# Reading a Nanobody Interface with V-type ATP Synthase Subunit F

The starting design is a nanobody that sets all three of its CDR loops against subunit F of a V-type ATP synthase from candidate-phyla bacteria.

Target sequence: MRIGILGDNKSVLAFGALGVETFGVSGQNELLEAIQKIKAMDFVILLITEDIAQNYEQTIRDLFQETLPACLVIPGVNKDSSKAKEGLKKILERALGSENFIN

Starting nanobody: EVQLVESGGGLVQPGGSLTLSCAASGFSFFFYPMAWYRQAPGKKRELVAGINAMGRTNYADSVKGRFTISRDNAKNSVYLQMNSLRAEDTAVYYCAALYILGEDEDDVGYWGQGTLVTVSS

Predicted structure:
């Protein structure tokens, strides 16, 4: 199962220490590059930090179209870095070990 | 500002039907699993039904076959169709946007204010 994180640069830097593939976005050009890479790779699940999901929802949907992987929104580190990391670990543990992850 | 606004609660006789609605704003609704929780007086809040971003659903055992959750991503809305209502369905019903679909309330990102459903003769 291949899982990627699409997120703001601060969050993906912090989350990269957990061994999940990360794609940092600071603007539309970086988003386009990230989505092209993600489409060329067979991700099953794409985690999206809240700020990126909020700011770029339509662009993400338009660029992926029918190839959009299963998506989950996660909190970014800007709210609380420790809680964001704990929350991500919990989500990843459930996703990797849970029969009901995709529901 | 994130808002989840429930509507459609009220008084209904046992065996009756009711449709709850939840209008969402202020966040990227498309990407979030959505759920209905309920809290009866003196009891813990419990998951009733959930629907993930792809439209796959799950239900508490006590409501399976009677309740149907659905979502309309174009209208940023989620619905709960409640049929064959029973007295034990009396509760405040809450709309929730989740990070991951499950029973743990810690996975809820945002809550609505709730709408009261009373099932009584």
């Amino acid at each position: 199962m291949r899982i990627g994180i699409l997120g703001d640069n601060k969050s993906v830097l912090a989350f990269g220490a957990l061994g999940v593939e990360t794609f940092g976005v600071s603007g539309q050009n970086e988003l386009l590059e990230a989505i092209q890479k993600i489409k060329a790779m067979d991700f099953v699940i794409l985690l999206i930090t809240e700020d990126i999901a909020q700011n770029y929802e339509q662009t993400i949907r338009d660029l992926f179209q029918e190839t959009l992987p299963a998506c989950l929104v996660i909190p970014g580190v800007n709210k609380d870095s420790s809680k964001a990391k704990e929350g991500l670990k919990k989500i990843l543990e459930r996703a990797l070990g849970s029969e009901n992850f995709i529901n | 500002e994130v808002q989840l606004v429930e509507s459609g609660g009220g008084l209904v006789q046992p065996g009756g039907s009711l449709t709850l609605s939840c209008a969402a704003s202020g966040f990227s609704f498309f990407f979030y699993p959505m759920a209905w929780y309920r809290q009866a007086p003196g009891k813990k809040r419990e998951l009733v039904a959930g629907i993930n971003a792809m439209g796959r659903t799950n239900y508490a055992d006590s409501v399976k076959g009677r309740f149907t959750i659905s979502r309309d991503n174009a209208k940023n809305s989620v619905y709960l169709q409640m049929n064959s209502l029973r007295a034990e369905d009396t509760a405040v019903y809450y709309c929730a946007a989740l990070y991951i679909l499950g029973e743990d309330e810690d996975d809820v990102g945002y809550w609505g204010q709730g709408t009261l459903v009373t099932v009584s003769s």

Numbering runs sequentially along each chain, without an antibody scheme. In CDR1, Phe30 and Phe31 lie against a target helix and neighbouring residues, while CDR2 reaches target Asn103. Binder Tyr32, Tyr99 and Tyr110 all hydrogen-bond to target Glu50, and two CDR3 aspartates form salt bridges with target Lys90.

Every structure and outcome here is computed, with designs scored at their predicted interface, and nothing is measured. Each round mutates the incumbent, the best nanobody so far.

## Round 1

What happens when Phe30 to Arg is paired with Pro33 to Ala in CDR1?

Prediction: The pair ranks lower and is dropped. Phe30 rests on target Arg61 and Leu68, while Pro33 only grazes target Leu72. The mutant cannot be placed reliably, and neither mutation can be blamed alone.

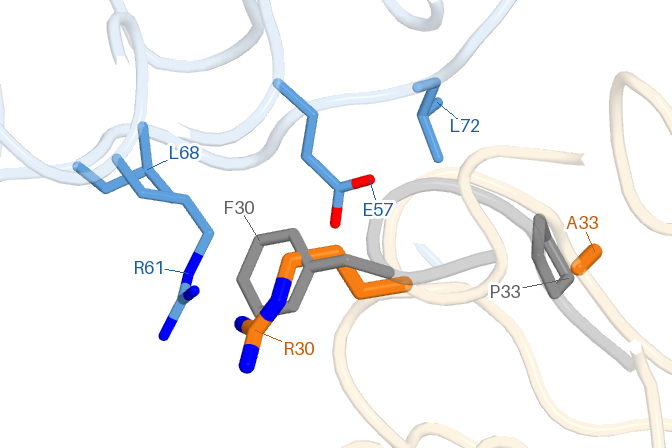
Phe30 to Arg and Pro33 to Ala, with old side chains gray, new ones orange, and target Glu57, Arg61, Leu68 and Leu72 blue. The close-ups each come from a single predicted structure, whose polar contacts are dashed; the text follows the consensus of the predictions, so the two can differ.

## Round 2

How does Ser28 to Ala, also in CDR1, fare?

Prediction: It is expected to help and is carried forward. Serine touches target Glu57; alanine keeps that contact and adds target Ala53. A small nonpolar group probably suits this helix surface better than a hydroxyl.

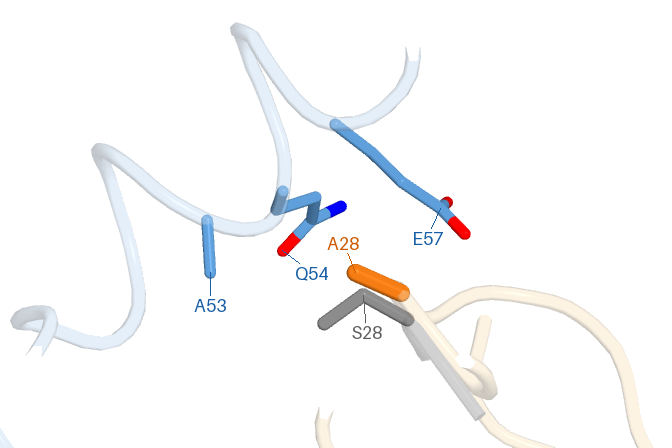
Ser28 to Ala beside target Ala53, Gln54 and Glu57.

## Round 3

What does Tyr99 to Phe do in CDR3?

Prediction: It is predicted to impair binding, so tyrosine stays. The ring still meets target Ile74 and Pro75 but loses both its hydrogen bond and its packing with target Glu50. The hydroxyl appears to matter as a donor to that carboxylate.

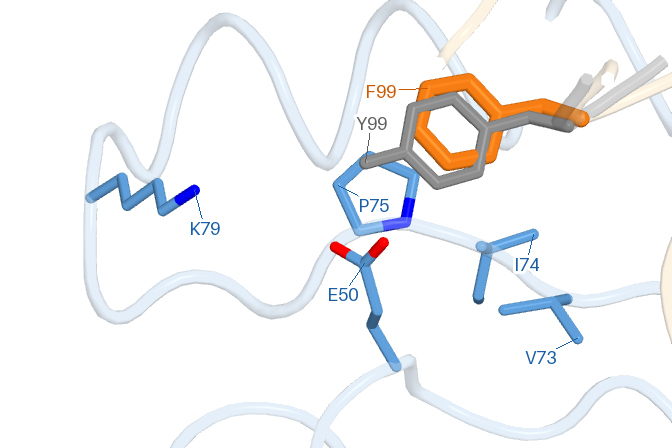
Tyr99 to Phe near target Glu50, Ile74 and Pro75.

## Round 4

What about Phe30 to Arg alone?

Prediction: It is inferior by the score and is set aside. Arginine still touches target Arg61 but loses target Leu68. Two positive charges now sit close together, so repulsion plausibly compounds the lost packing.

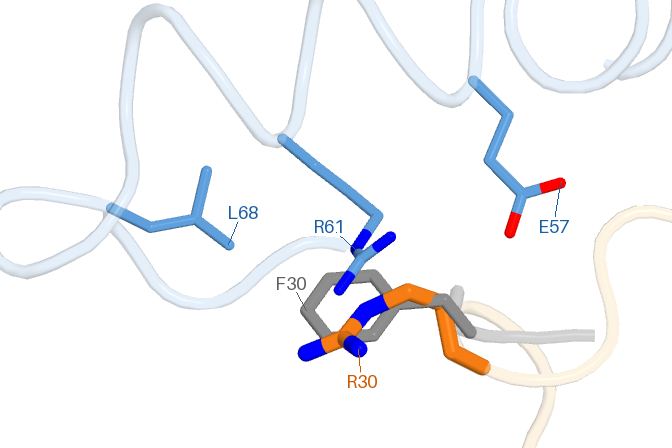
Phe30 to Arg with target Glu57, Arg61 and Leu68.

## Round 5

Where does Tyr32 to Ala, in CDR1, rank?

Prediction: Far lower than the incumbent, which stays. Tyrosine hydrogen-bonds to target Glu50 and lies against target Val73. The mutant has no dependable pose, but a methyl group is unlikely to replace either interaction.

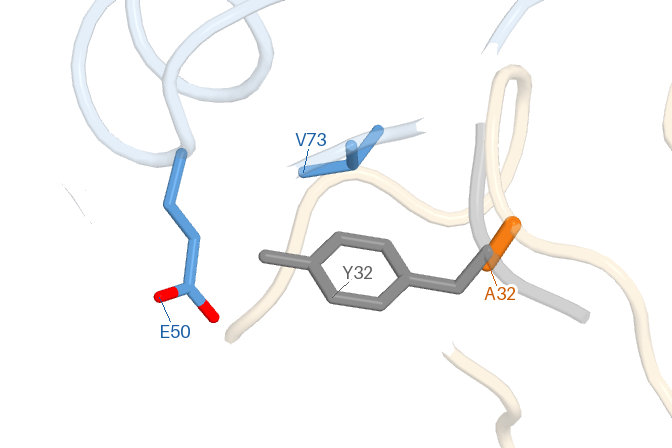
Tyr32 to Ala beside target Glu50 and Val73.

## Round 6

What follows from Ala28 to Tyr?

Prediction: It is expected to hurt badly, and alanine remains. Alanine sits against target Ala53 and Glu57, where a ring may lack room. That is an inference, since the mutant's placement is uncertain.

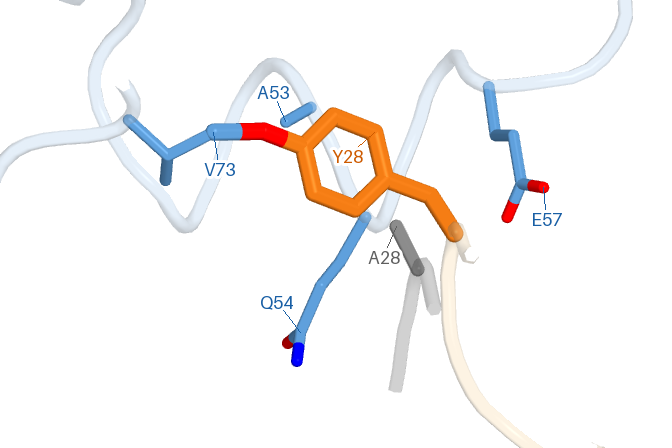
Ala28 to Tyr near target Ala53, Gln54 and Glu57.

## Round 7

How does the end of CDR3 respond to Tyr110 to Asn?

Prediction: The variant is far inferior by the score and is discarded. Tyrosine donates a hydrogen bond to target Glu50. Asparagine can also donate but may be too short, though no reliable pose is available to check.

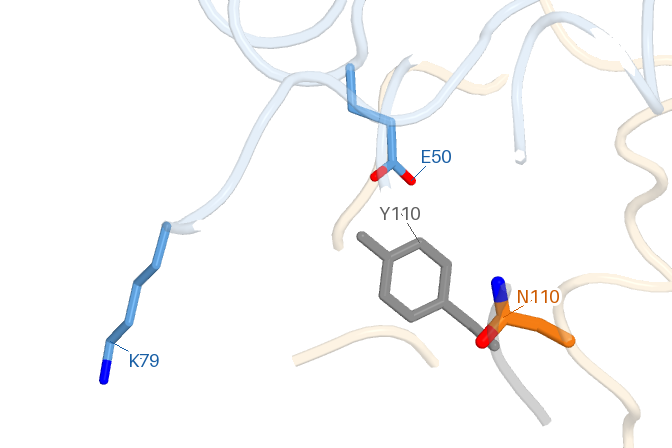
Tyr110 to Asn with target Glu50 and Lys79.

## Round 8

And Tyr110 to Asp?

Prediction: This also ranks far lower, leaving tyrosine in place. The pose is again uncertain. Aspartate could repel target Glu50, but neutral asparagine fares badly too, so losing tyrosine's ring and reach is the simpler explanation.

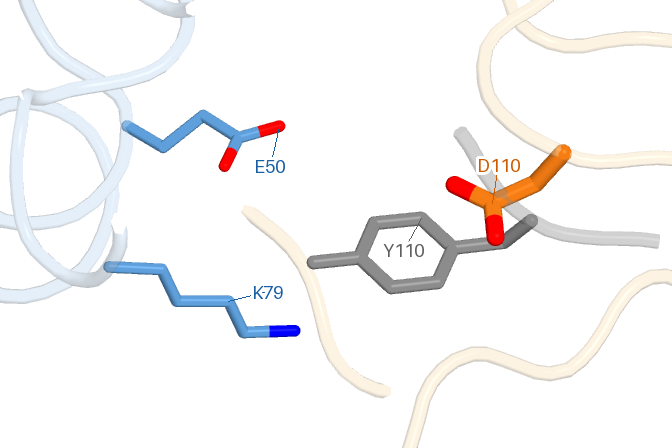
Tyr110 to Asp with target Glu50 and Lys79.

## Round 9

What comes of Phe30 to Tyr together with Gly102 to Ser in CDR3?

Prediction: The ranking is about level, and the incumbent holds. Tyrosine keeps phenylalanine's contacts with target Arg61 and Leu68. Serine merely brushes target Arg94, where glycine has no steady partner.

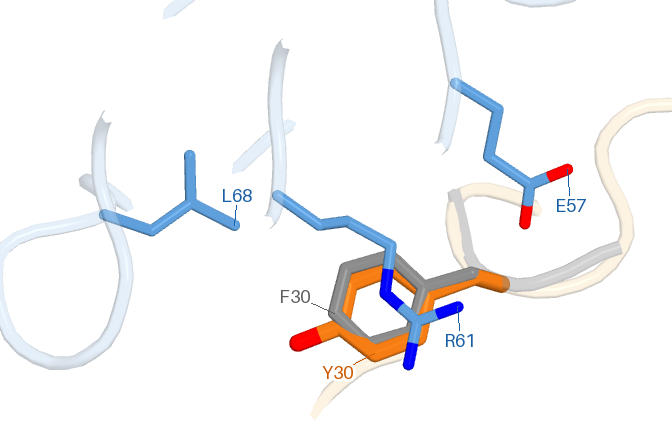
Phe30 to Tyr near target Glu57, Arg61 and Leu68.

## Round 10

What does Met54 to Arg do in CDR2?

Prediction: It is predicted to improve binding and joins the incumbent. Methionine makes no steady contact, whereas arginine hydrogen-bonds to the backbone of target Phe64 and Glu66. Its length and donor groups probably suit the carbonyls at this helix end. CDR1 packing shifts too, with Phe31 gaining target Phe64 and Phe30 leaving target Leu68.

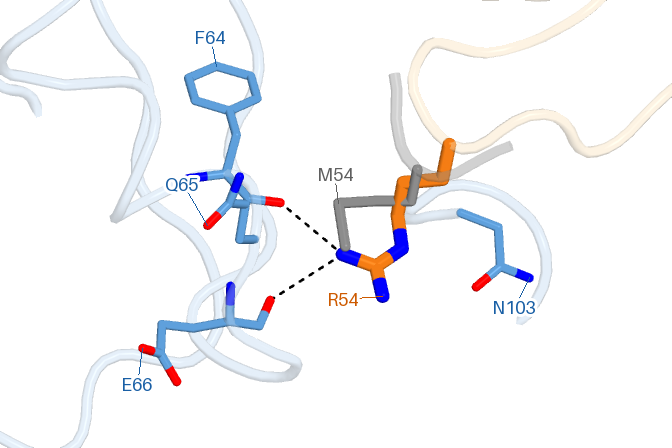
Met54 to Arg beside target Phe64, Gln65 and Glu66.

## Round 11

How do the binder's Ala53 to Ser in CDR2 and Ile100 to Val in CDR3 fare together?

Prediction: They rank lower, and neither is kept. Valine retains target Ile91 and Arg94 but loses target Phe101, while serine adds only a glancing touch on target Cys71. Binder Arg54 also loses its hydrogen bond to target Phe64. Either mutation could be responsible.

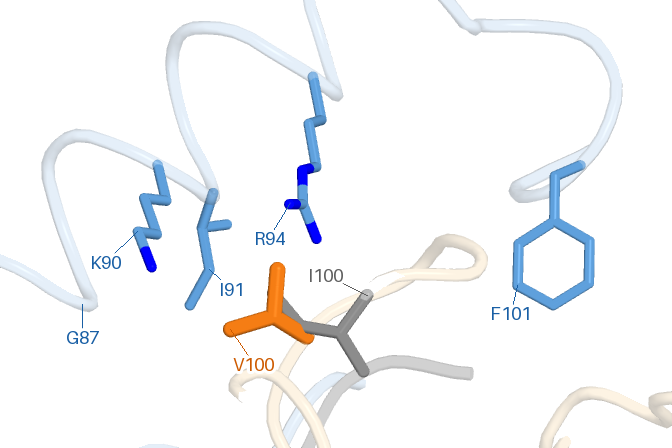
Ile100 to Val among target Ile91, Arg94 and Phe101.

## Round 12

What is the effect of Tyr32 to Thr?

Prediction: It is predicted to impair binding severely, so tyrosine stays. No trustworthy pose emerges. Threonine offers a hydroxyl but presumably cannot span target Glu50 and Val73 as the ring does.

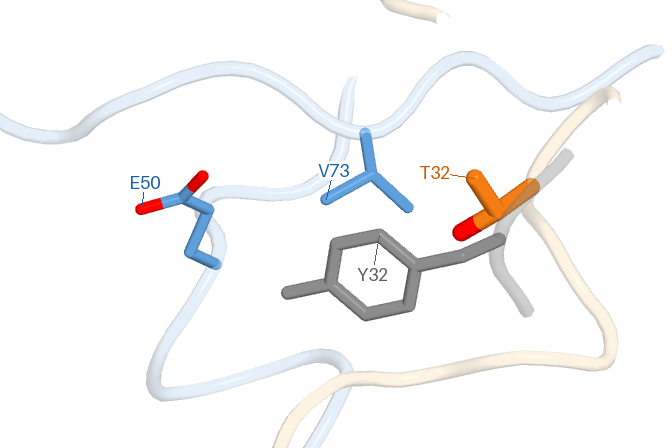
Tyr32 to Thr beside target Glu50 and Val73.

## Round 13

Where does Phe30 to His, combined with Arg56 to Tyr in CDR2, land?

Prediction: Far below the incumbent, which is retained. Histidine keeps the contact with target Arg61 and adds hydrogen bonds to it and, through the backbone, to target Glu57. Position 56 loses its hydrogen bond to target Asn100 and most contact with target Asn103, and binder Arg54 loses its bond to target Phe64. The losses may outweigh the gains, but the two mutations cannot be separated.

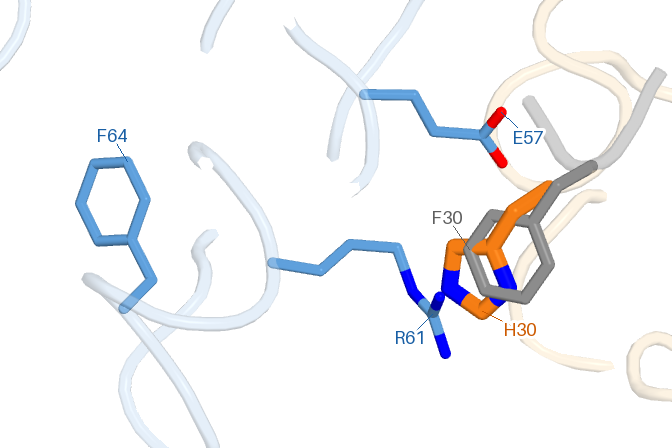
Phe30 to His near target Glu57, Arg61 and Phe64.

## Round 14

What happens with Phe31 to Ile in CDR1 and Asn52 to Thr in CDR2?

Prediction: The pair is superior by the score, and both are carried forward. Isoleucine keeps target Phe64 and Val73 but gives up target Ala53, Glu57, Ile60 and Arg61. Binder Phe30 picks up target Glu57 and Ile60, while threonine preserves asparagine's hydrogen bond to the backbone of target Asn103. CDR1 may share out its packing better, though the contacts do not clearly explain the gain.

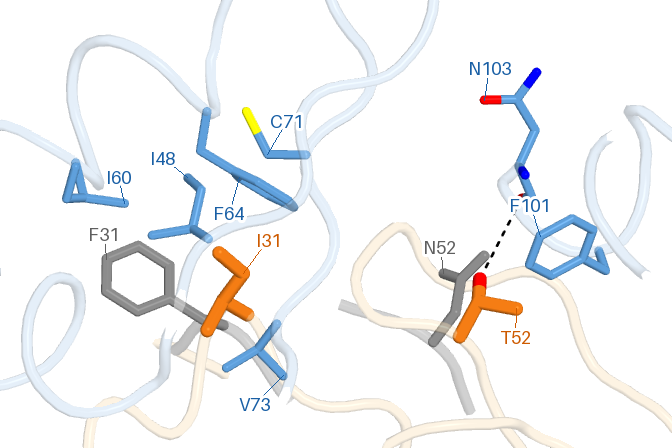
Phe31 to Ile and Asn52 to Thr with target Ile60, Phe64, Val73 and Asn103.

## Round 15

How does Tyr32 to Phe fare alongside Leu98 to Met in CDR3?

Prediction: Binding is expected to change little, and the incumbent stays. Phenylalanine loses the hydrogen bond to target Glu50 but rests against it and target Val73. Methionine gives up leucine's faint contact with that valine. Given the alanine and threonine results, position 32 seems to need its ring more than its hydroxyl.

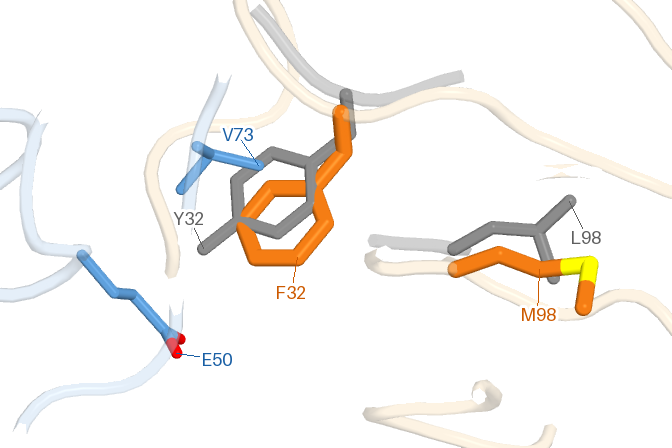
Tyr32 to Phe and Leu98 to Met near target Glu50 and Val73.

## Round 16

What does Ala28 to Trp do?

Prediction: It is expected to hurt greatly and is rejected. Alanine now touches target Ala53 and hydrogen-bonds through its backbone to target Gln54. The mutant cannot be positioned confidently, but as with tyrosine, crowding is a likely cause.

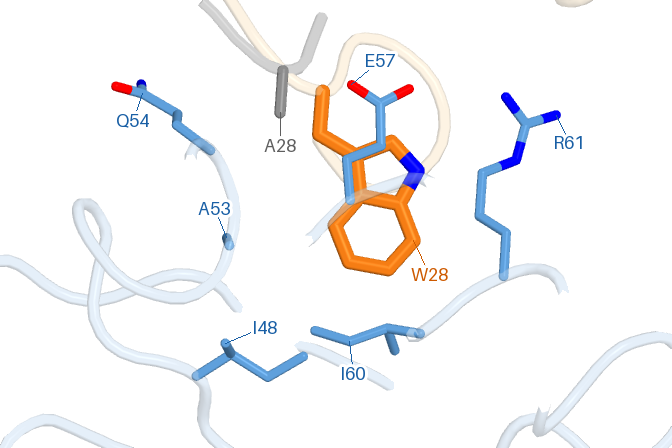
Ala28 to Trp near target Ala53, Gln54 and Glu57.

## What the target wants

The best design is the one from round 14, carrying Ser28 to Ala, Phe31 to Ile, Asn52 to Thr and Met54 to Arg. It ranks far higher than the start, and its interface is confidently predicted.

Final nanobody: EVQLVESGGGLVQPGGSLTLSCAASGFAFFIYPMAWYRQAPGKKRELVAGITARGRTNYADSVKGRFTISRDNAKNSVYLQMNSLRAEDTAVYYCAALYILGEDEDDVGYWGQGTLVTVSS

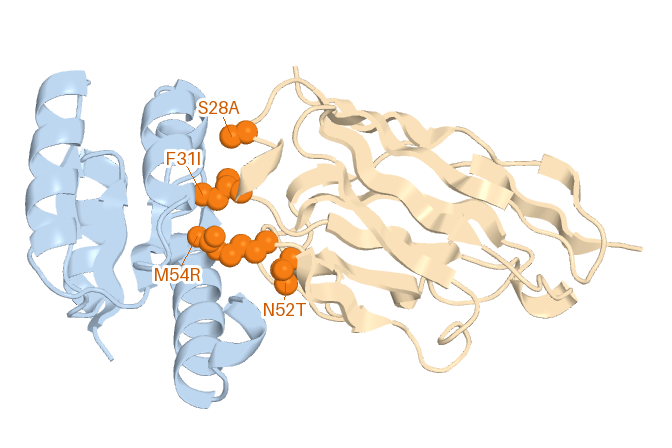
The final complex, with the target pale blue, the binder pale orange and side chains that differ from the start as orange spheres.

The predictions favor aromatic residues around target Glu50: tyrosines at binder positions 99 and 110, and a ring at 32. Along the target helix from Ala53 to Phe64, they favor a small alanine at binder position 28, an uncharged aromatic such as phenylalanine at 30, and a hydrophobic residue at 31, where isoleucine ranks higher in company with Thr52. Arginine at 54 supplies hydrogen bonds to the backbone where that helix ends.

In CDR3, Ile100 lies against target Ile91 and Arg94, while binder Asp104 and Asp107 pair with target Lys90, although no round isolates their contributions.

The predictions disfavor bulky rings at binder position 28, arginine at 30 beside target Arg61, short side chains at 32 or 110, and removal of the hydroxyl at 99.